Mutating a nanobody against a Pseudomonas thioredoxin family protein

The target is a thioredoxin family protein from Pseudomonas: MPEMTILEDVQAARQQLQPVPRPRPCVVLLHVEHCPPCKQLHPEVERVARVTPDVDFFSFQAEGQDALCEELGVVGFPAQVFTDCQGNQNAVVGTNWTRINSALDKLLPEHLRLKPRSP

The starting nanobody, numbered sequentially along its chain: QVQLQESGGGLVQAGGSLRLSCAVSGSVFSILFMDWYRQAPGKQRELVASLYNERMTDYADSVKGRFTITRDNAKNTVYLQMNSLKPEDTAVYYCHALVLYDEDDDKTYDYWGQGTQVTVSS

Folding the sequences together gives this model.
Amino acid sequence: MPEMTILEDVQAARQQLQPVPRPRPCVVLLHVEHCPPCKQLHPEVERVARVTPDVDFFSFQAEGQDALCEELGVVGFPAQVFTDCQGNQNAVVGTNWTRINSALDKLLPEHLRLKPRSP
Amino acid sequence: QVQLQESGGGLVQAGGSLRLSCAVSGSVFSILFMDWYRQAPGKQRELVASLYNERMTDYADSVKGRFTITRDNAKNTVYLQMNSLKPEDTAVYYCHALVLYDEDDDKTYDYWGQGTQVTVSS
């Protein structure tokens, strides 16, 4: 199974991005063409997807999707939209892994949560 | 500057065990991934085991149940315990780290060790 599922159109993206209860949390990586930070982040998120099987990971090329981005509060790329099982959503814009890890941690069951520091 | 130094390779009979070590020197804010890769002669380098933020692990299908990646934070060292070794595990094993230098840093940095040879004889 691929580490991230590519969402092929905006309808598919909107389905995954609905802020509604779901059996599994998800992350949608929003990226655009000619974006060096997107090219840096994308393989790093793919690696995280491999090690977090309880979370569904998706990618979507959001070129020209101003309406969707406005609804999500996404003001730049790359961005990740984190949706928990209750439908609560948070977006992280950029490539800061402290913020990304914090958002991912909220999606995980307590016994799998990532910590900034290990004892 | 971070440096990675592997050790623990050698010659072992099929069915045997080895433990590889990777000592990490230098200062970082955190290590996002610690990995073991391997490269057999004439083949591409492949990911063998991965450790994300000291908790989440993944393994290549060919080594699941036989290899275990762990970390000792006090020694700043990562291990690969290799059990039930097979001749097809023969390769140079490389330690790799993806690191952050600052809490507010937008960049990650890759570092590689020089490799350690593992040879598994029939």

All structures and binding outcomes here are computed predictions rather than measurements.

Trial 1 takes the starting design as the template and makes L32→I + L100→Y, in CDR1 and CDR3. Both leucines rest against the target's W97. The modelled interface deteriorates. The replacements still reach W97, but backbone hydrogen bonds to the target's T98 and Q40 disappear, so the new shapes may unsettle CDR3.

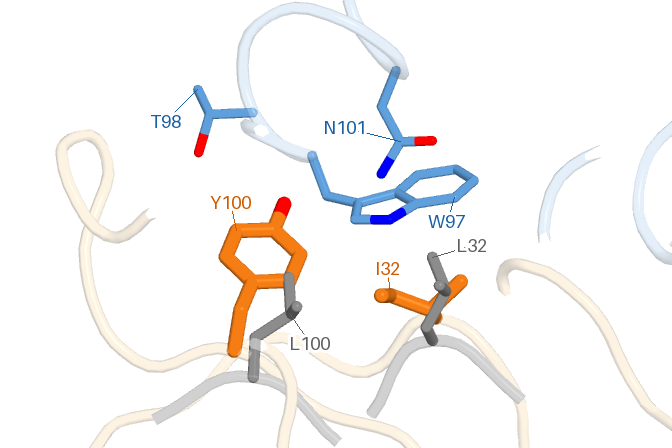
L100→Y and L32→I near W97, T98 and N101, with old side chains gray, new ones orange and target residues blue. Throughout, dashed lines are the polar contacts of just the one model drawn; only those that persist from model to model count as bonds in the text.

Trial 2 is L32→F + D106→P. L32 touches the target's W97, and the backbone of D106, in CDR3, hydrogen bonds to its Q40 and T95. The modelled interface deteriorates sharply, leaving no reliable binding pose. Proline restricts the backbone and lacks an amide hydrogen, which could disrupt those bonds, though the bulkier phenylalanine may also be responsible.

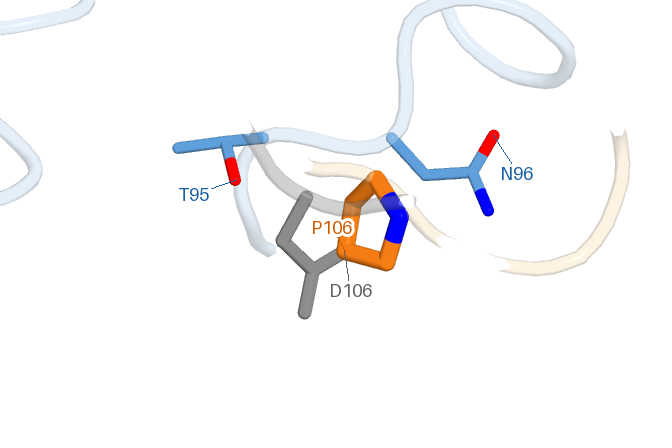
D106→P beside the target's T95 and N96.

Trial 3 makes R55→H + M56→L in CDR2. R55 hydrogen bonds to the backbone of the target's R113, while M56 lies against its V51, T52 and L112. The modelled interface improves, and this becomes the template. H55 bonds to the backbone of both L112 and R113 and leans on L112, and L56 meets V51, L112 and L114. Less flexible side chains may suit this hydrophobic patch.

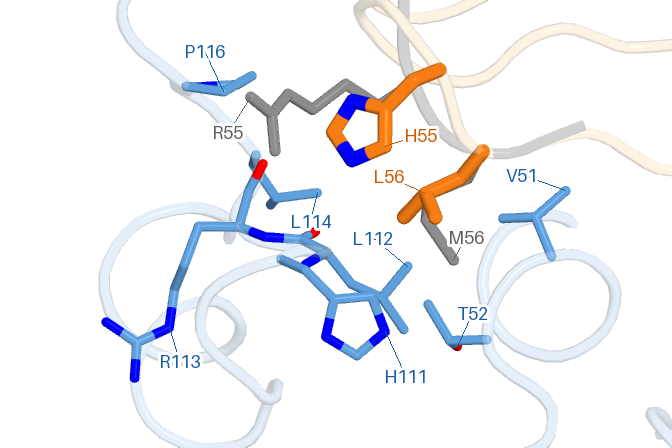
M56→L and R55→H among the target's V51, T52, L112, R113 and L114.

Trial 4 tries Y52→W + D58→Y, also in CDR2. Y52 nestles among the target's V48, V51, L104 and L114 and hydrogen bonds to N101. D58, initially salt-bridged to the target's R50, now only grazes R50 and V51. The result is a far poorer modelled interface, with no convincing placement of the nanobody. Tryptophan may be too large for the pocket, although Y58 could contribute.

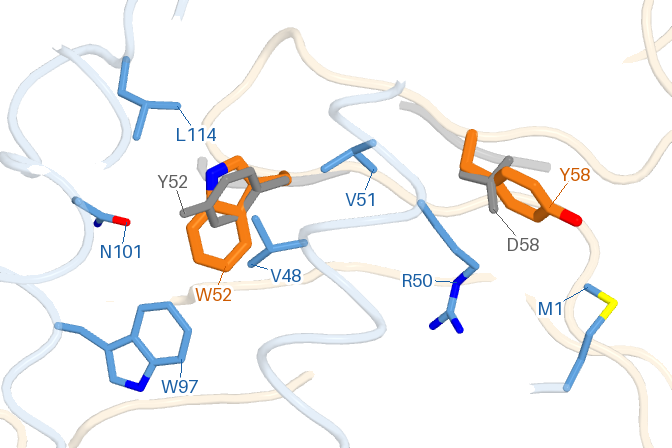
Y52→W and D58→Y near the target's V48, R50, V51 and N101.

Trial 5 pairs F33→W + Y52→S. F33, in CDR1, lies against the target's R47 and V48, next to the pocket that Y52 fills. The modelled interface deteriorates badly, and the pose is again uncertain. Serine would leave the pocket largely empty, while tryptophan might crowd the helix carrying R47.

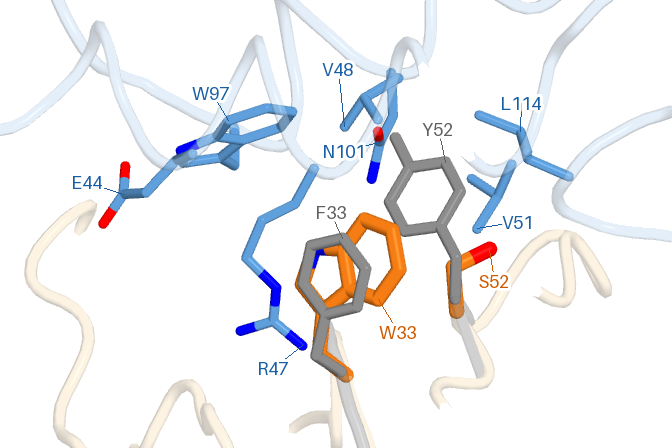
Y52→S and F33→W overlaid on the template's pose, near the target's R47, V48 and V51.

Trial 6 is D35→E + Y52→F. D35 forms a salt bridge with the target's R47, and Y52 offers its hydroxyl to the target's N101. A steep deterioration of the modelled interface follows. E35 scarcely reaches R47, and the nanobody's S50 loses its hydrogen bond to that arginine. F52 stays in the pocket, while neighboring N53 bonds to N101. The disruption around R47 suggests that glutamate's extra length is the trouble.

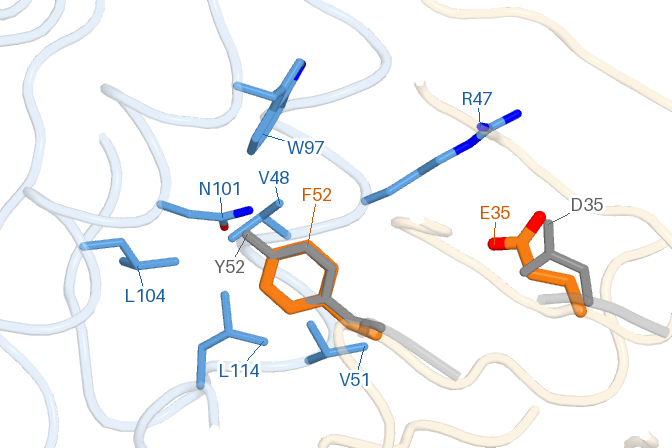
Y52→F and D35→E with the target's R47, V48, W97 and N101.

Trial 7 combines V28→I + S30→R + Y52→F + K107→R. V28 and S30, in CDR1, have no lasting target contact, Y52 occupies its pocket, and K107, in CDR3, brushes the target's Q40. This time the modelled interface improves, and all four mutations join the template. R30 stretches to the target's L114 and R117. F52 trades L114 and N101 for W97, leaving the nanobody's E54 to cover L114 and N53 to bond with N101. I28 and R107 add no contacts. The wider coverage plausibly helps, and F52 is evidently tolerated, which casts further suspicion on E35 in trial 6.

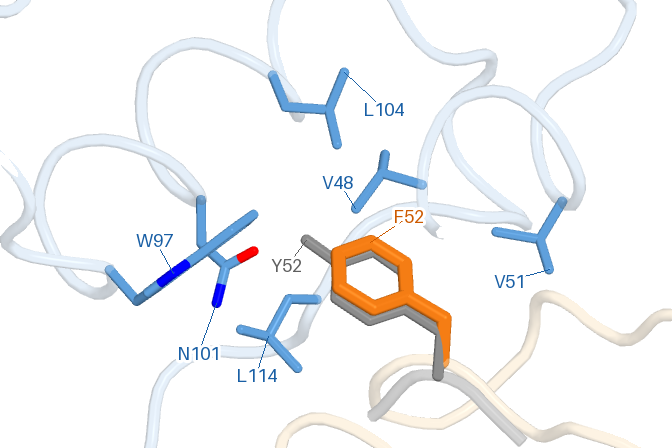
Y52→F among the target's V48, V51, W97, N101 and L104.

Trial 8 makes F29→Y + D58→L. F29, in CDR1, rests on the target's R117, and D58 sits just at the edge of its R50 and V51. The modelled interface improves, so both are carried forward. Y29 keeps the R117 contact, and L58 settles against V51. Swapping a little-used charge for hydrophobic contact is a plausible explanation, though the tyrosine's share is unknown.

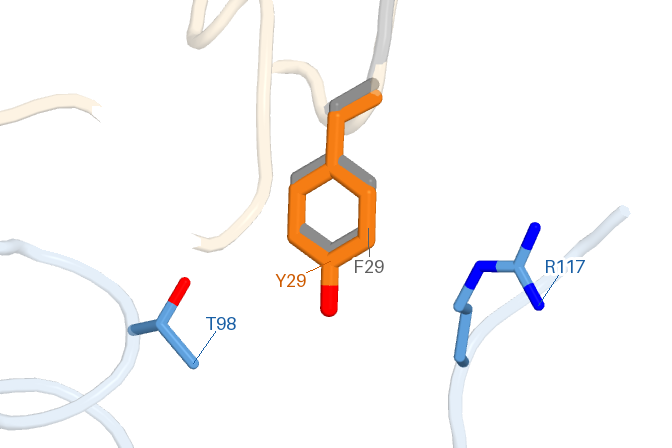
F29→Y near the target's T98 and R117.

Trial 9 tests Y29→H + H55→V, where the old rings lie against the target's R117 and L112, respectively. The modelled interface deteriorates considerably. H29 hydrogen bonds to R117 and V55 still touches L112, but the nanobody's D104 and D105 lose their backbone bonds to the target's N96, and L56 leaves the target's T52. The smaller residues may change how the nanobody sits, weakening distant contacts.

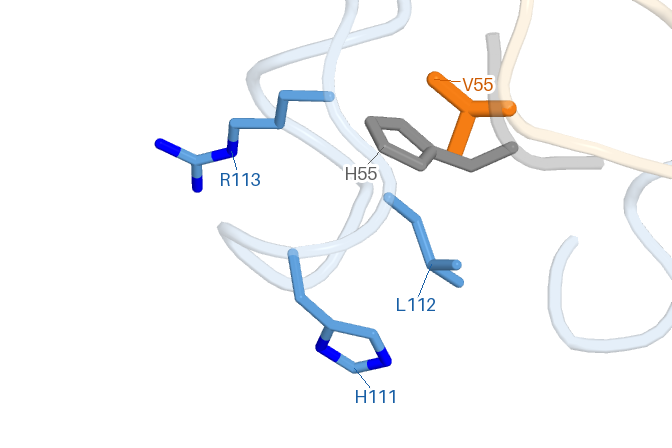
H55→V beside the target's H111, L112 and R113.

Trial 10 is Y29→E + D106→V. Y29 leans on the target's R117, and D106 uses its backbone to hold Q40 and T95. For the modelled interface, this is a large step down. E29 forms no salt bridge with R117 and merely skims the target's S118 and P119. V106 touches T95 without the hydrogen bond, and the nanobody's R30 and E103 let go of L114 and T98. Losing the ring and adding a branched residue to CDR3 could both cost support.

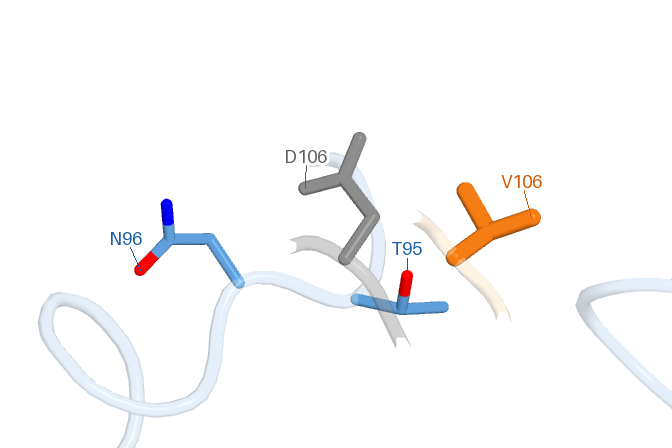
D106→V next to the target's T95 and N96.

Trial 11 brings Y29→F + R30→D + F52→Y + L56→H. On the target, Y29 touches R117, R30 touches L114, F52 fills the pocket by V48, and L56 covers V51, T52 and L112. The modelled interface deteriorates. F29 and D30 lose those contacts, and Y52 takes over the N101 bond from N53. H56 adds hydrogen bonds to the backbone of V51 and L112, apparently too little to offset the losses in CDR1.

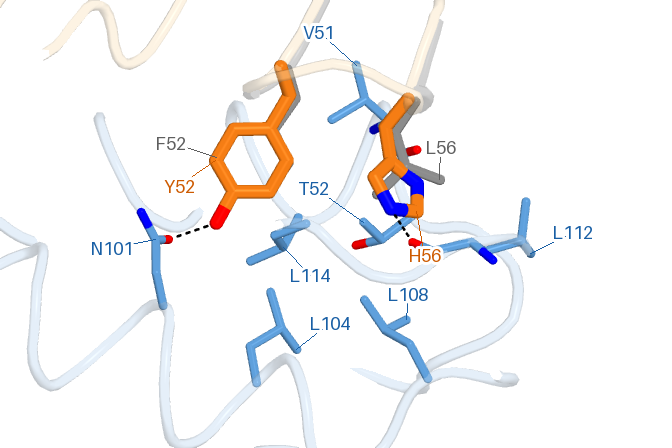
F52→Y and L56→H near the target's V51, T52, N101 and L112.

Trial 12 tries Y29→M + L56→V, replacing the ring against the target's R117 and the leucine over its V51, T52 and L112. The modelled interface suffers greatly, and the nanobody shifts position. M29 finds no stable partner, V56 makes a backbone bond with L112 and touches L114, and the D35 salt bridge to the target's R47 breaks. Valine may be too short to preserve the original fit.

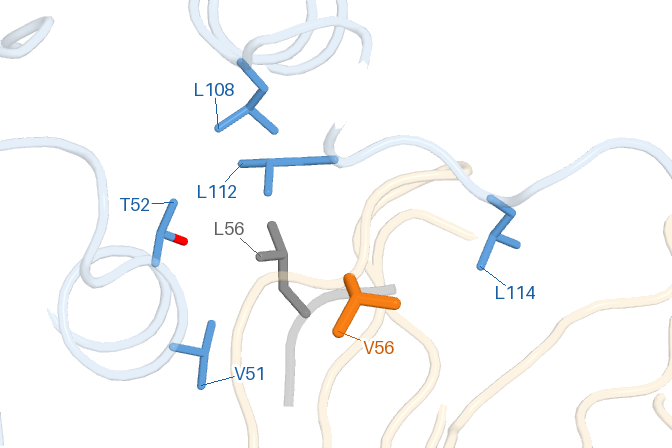
L56→V among the target's V51, T52, L112 and L114.

Trial 13 makes D35→E + F52→L + L58→Y + D104→Q. On the target, D35 pairs with R47, F52 spans V48, V51, W97 and L104, L58 meets V51, and D104's backbone bonds to N96. The modelled interface deteriorates substantially. E35 keeps the salt bridge, but the nanobody's S50 again loses R47. L52 reaches only V48 and V51, Y58 moves to the target's R50, and Q104 disengages. An underfilled pocket is one likely cost among several.

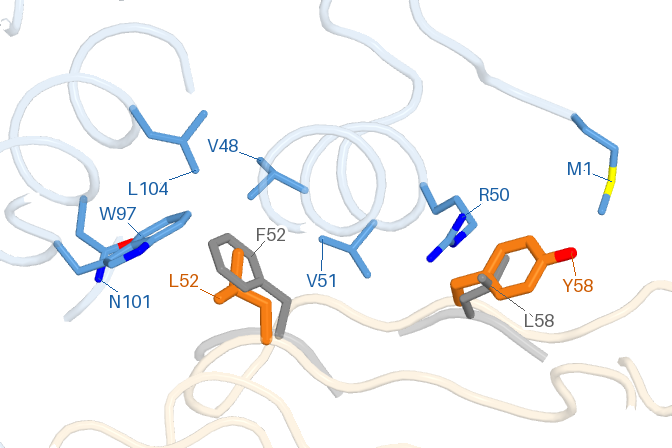
F52→L and L58→Y near the target's V48, R50, V51 and W97.

Trial 14 is R30→N + F52→Y + H55→R + D106→E. R30 and H55 touch the target's L114 and L112, F52 sits in the pocket, and D106's backbone holds Q40 and T95. The modelled interface comes out far worse. N30 falls out of contact, Y52 exchanges W97 for L114 and N101, and R55 turns to the target's H111 and R113. E106 retains its bonds, but the nanobody's D104 and D105 release N96. Reduced contact with the target's leucines by positions 30 and 55 may contribute.

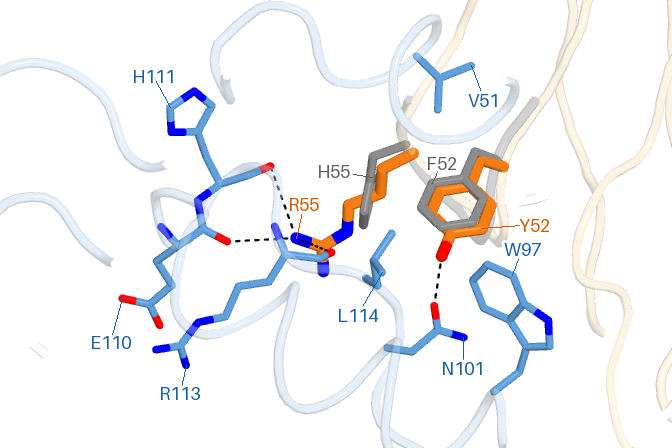
F52→Y and H55→R with the target's W97, N101, H111 and R113.

Trial 15 combines Y29→F + L32→I + H55→R + D104→G. The old residues contact the target's R117, W97, L112 and N96, in that order. Here the modelled interface deteriorates markedly. F29, I32 and G104 keep their partners, but R55 bonds to the backbone of the target's H111 and lands beside its K115, where like charges may repel. In CDR3, L100 also loses W97 and D106 loses Q40.

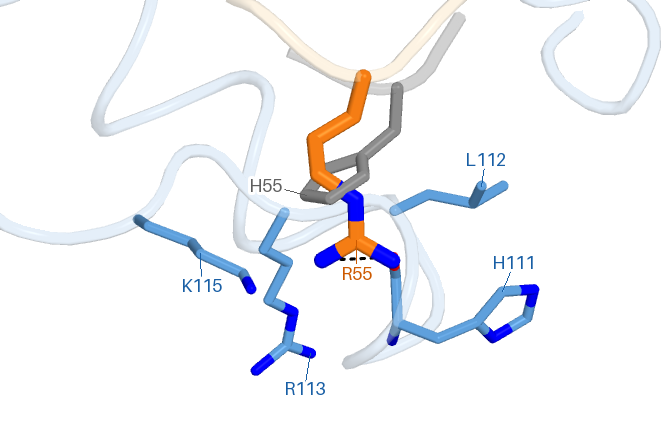
H55→R near the target's H111, L112 and K115.

Trial 16 reverts two residues with F52→Y + L58→D. F52 lies among the target's V48, V51, W97 and L104, and L58 covers V51. The modelled interface deteriorates severely. Y52 keeps those contacts and adds a bond to N101, while D58 hardly touches the target's R50 or V51. Lost hydrophobic cover and the cost of partly burying a hydroxyl are both possible, but the contacts do not fully explain so large a drop.

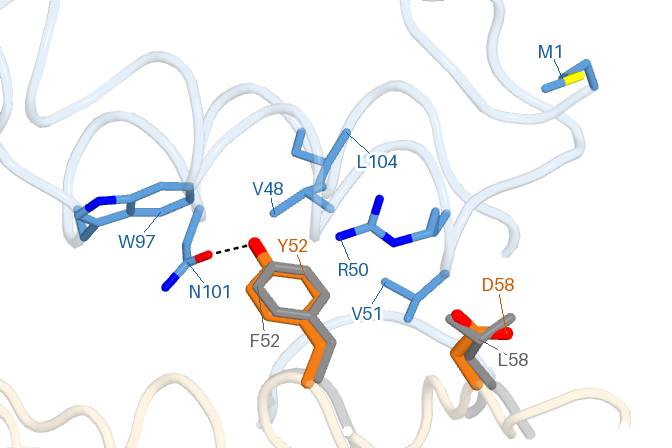
F52→Y and L58→D near the target's R50, V51, W97 and N101.

Trial 17 tests E54→Y + R107→S. E54, in CDR2, lies against the target's L114, and R107 only brushes its Q40. The modelled interface deteriorates. Both replacements keep similar contacts, but the nanobody's Y29 and L56 part from the target's R117 and T52. The bulkier ring may nudge that end of the interface.

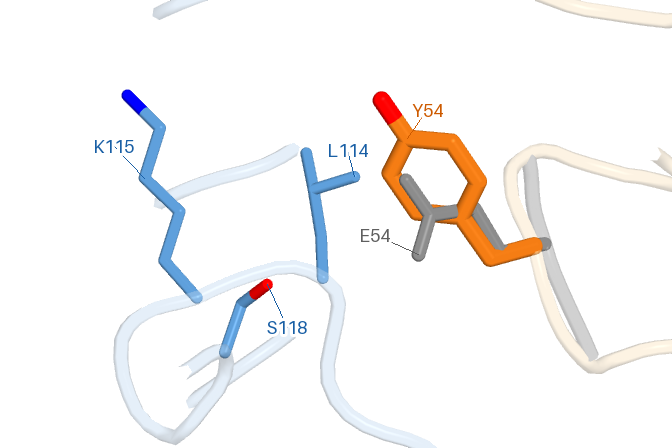
E54→Y beside the target's L114, K115 and S118.

The best design is the template from trial 8, carrying V28→I + F29→Y + S30→R + Y52→F + R55→H + M56→L + D58→L + K107→R. Its interface is confidently modelled and predicted to be far better than the starting one.

Its sequence is: QVQLQESGGGLVQAGGSLRLSCAVSGSIYRILFMDWYRQAPGKQRELVASLFNEHLTLYADSVKGRFTITRDNAKNTVYLQMNSLKPEDTAVYYCHALVLYDEDDDRTYDYWGQGTQVTVSS

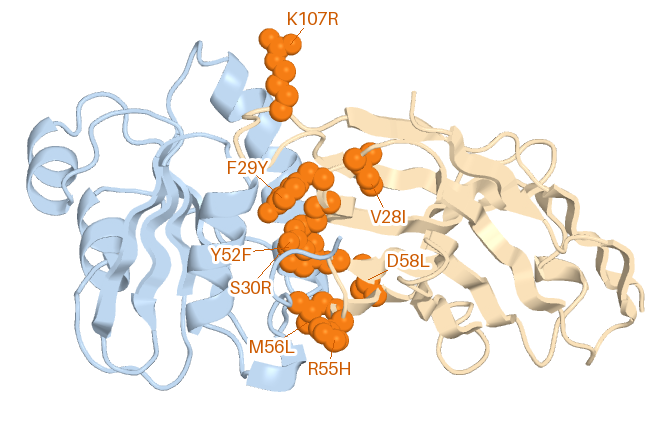
The final complex, with the target pale blue, the nanobody pale orange and the changed side chains as orange spheres.

The predictions favor a binder that covers the target's hydrophobic surface around V48, V51, W97, L104, L112 and L114. On the nanobody, that means phenylalanine at 52, histidine at 55, leucines at 56 and 58, and L32, F33 and L100 left in place. Tyrosine at 29 and a long arginine at 30 extend the contact to the target's R117 and L114.

The favored polar contacts are D35 and S50 holding the target's R47, N53 bonding to N101, T108 bonding to E44, and the CDR3 backbone from 103 to 106 meeting Q40, T95, N96 and T98. The predictions argue against tryptophan or smaller, nonaromatic residues at 52, glutamate at 35, arginine at 55, valine at 56, nonaromatic residues at 29 and changes to D106. Since every trial changes several residues, these preferences remain inferences from combinations.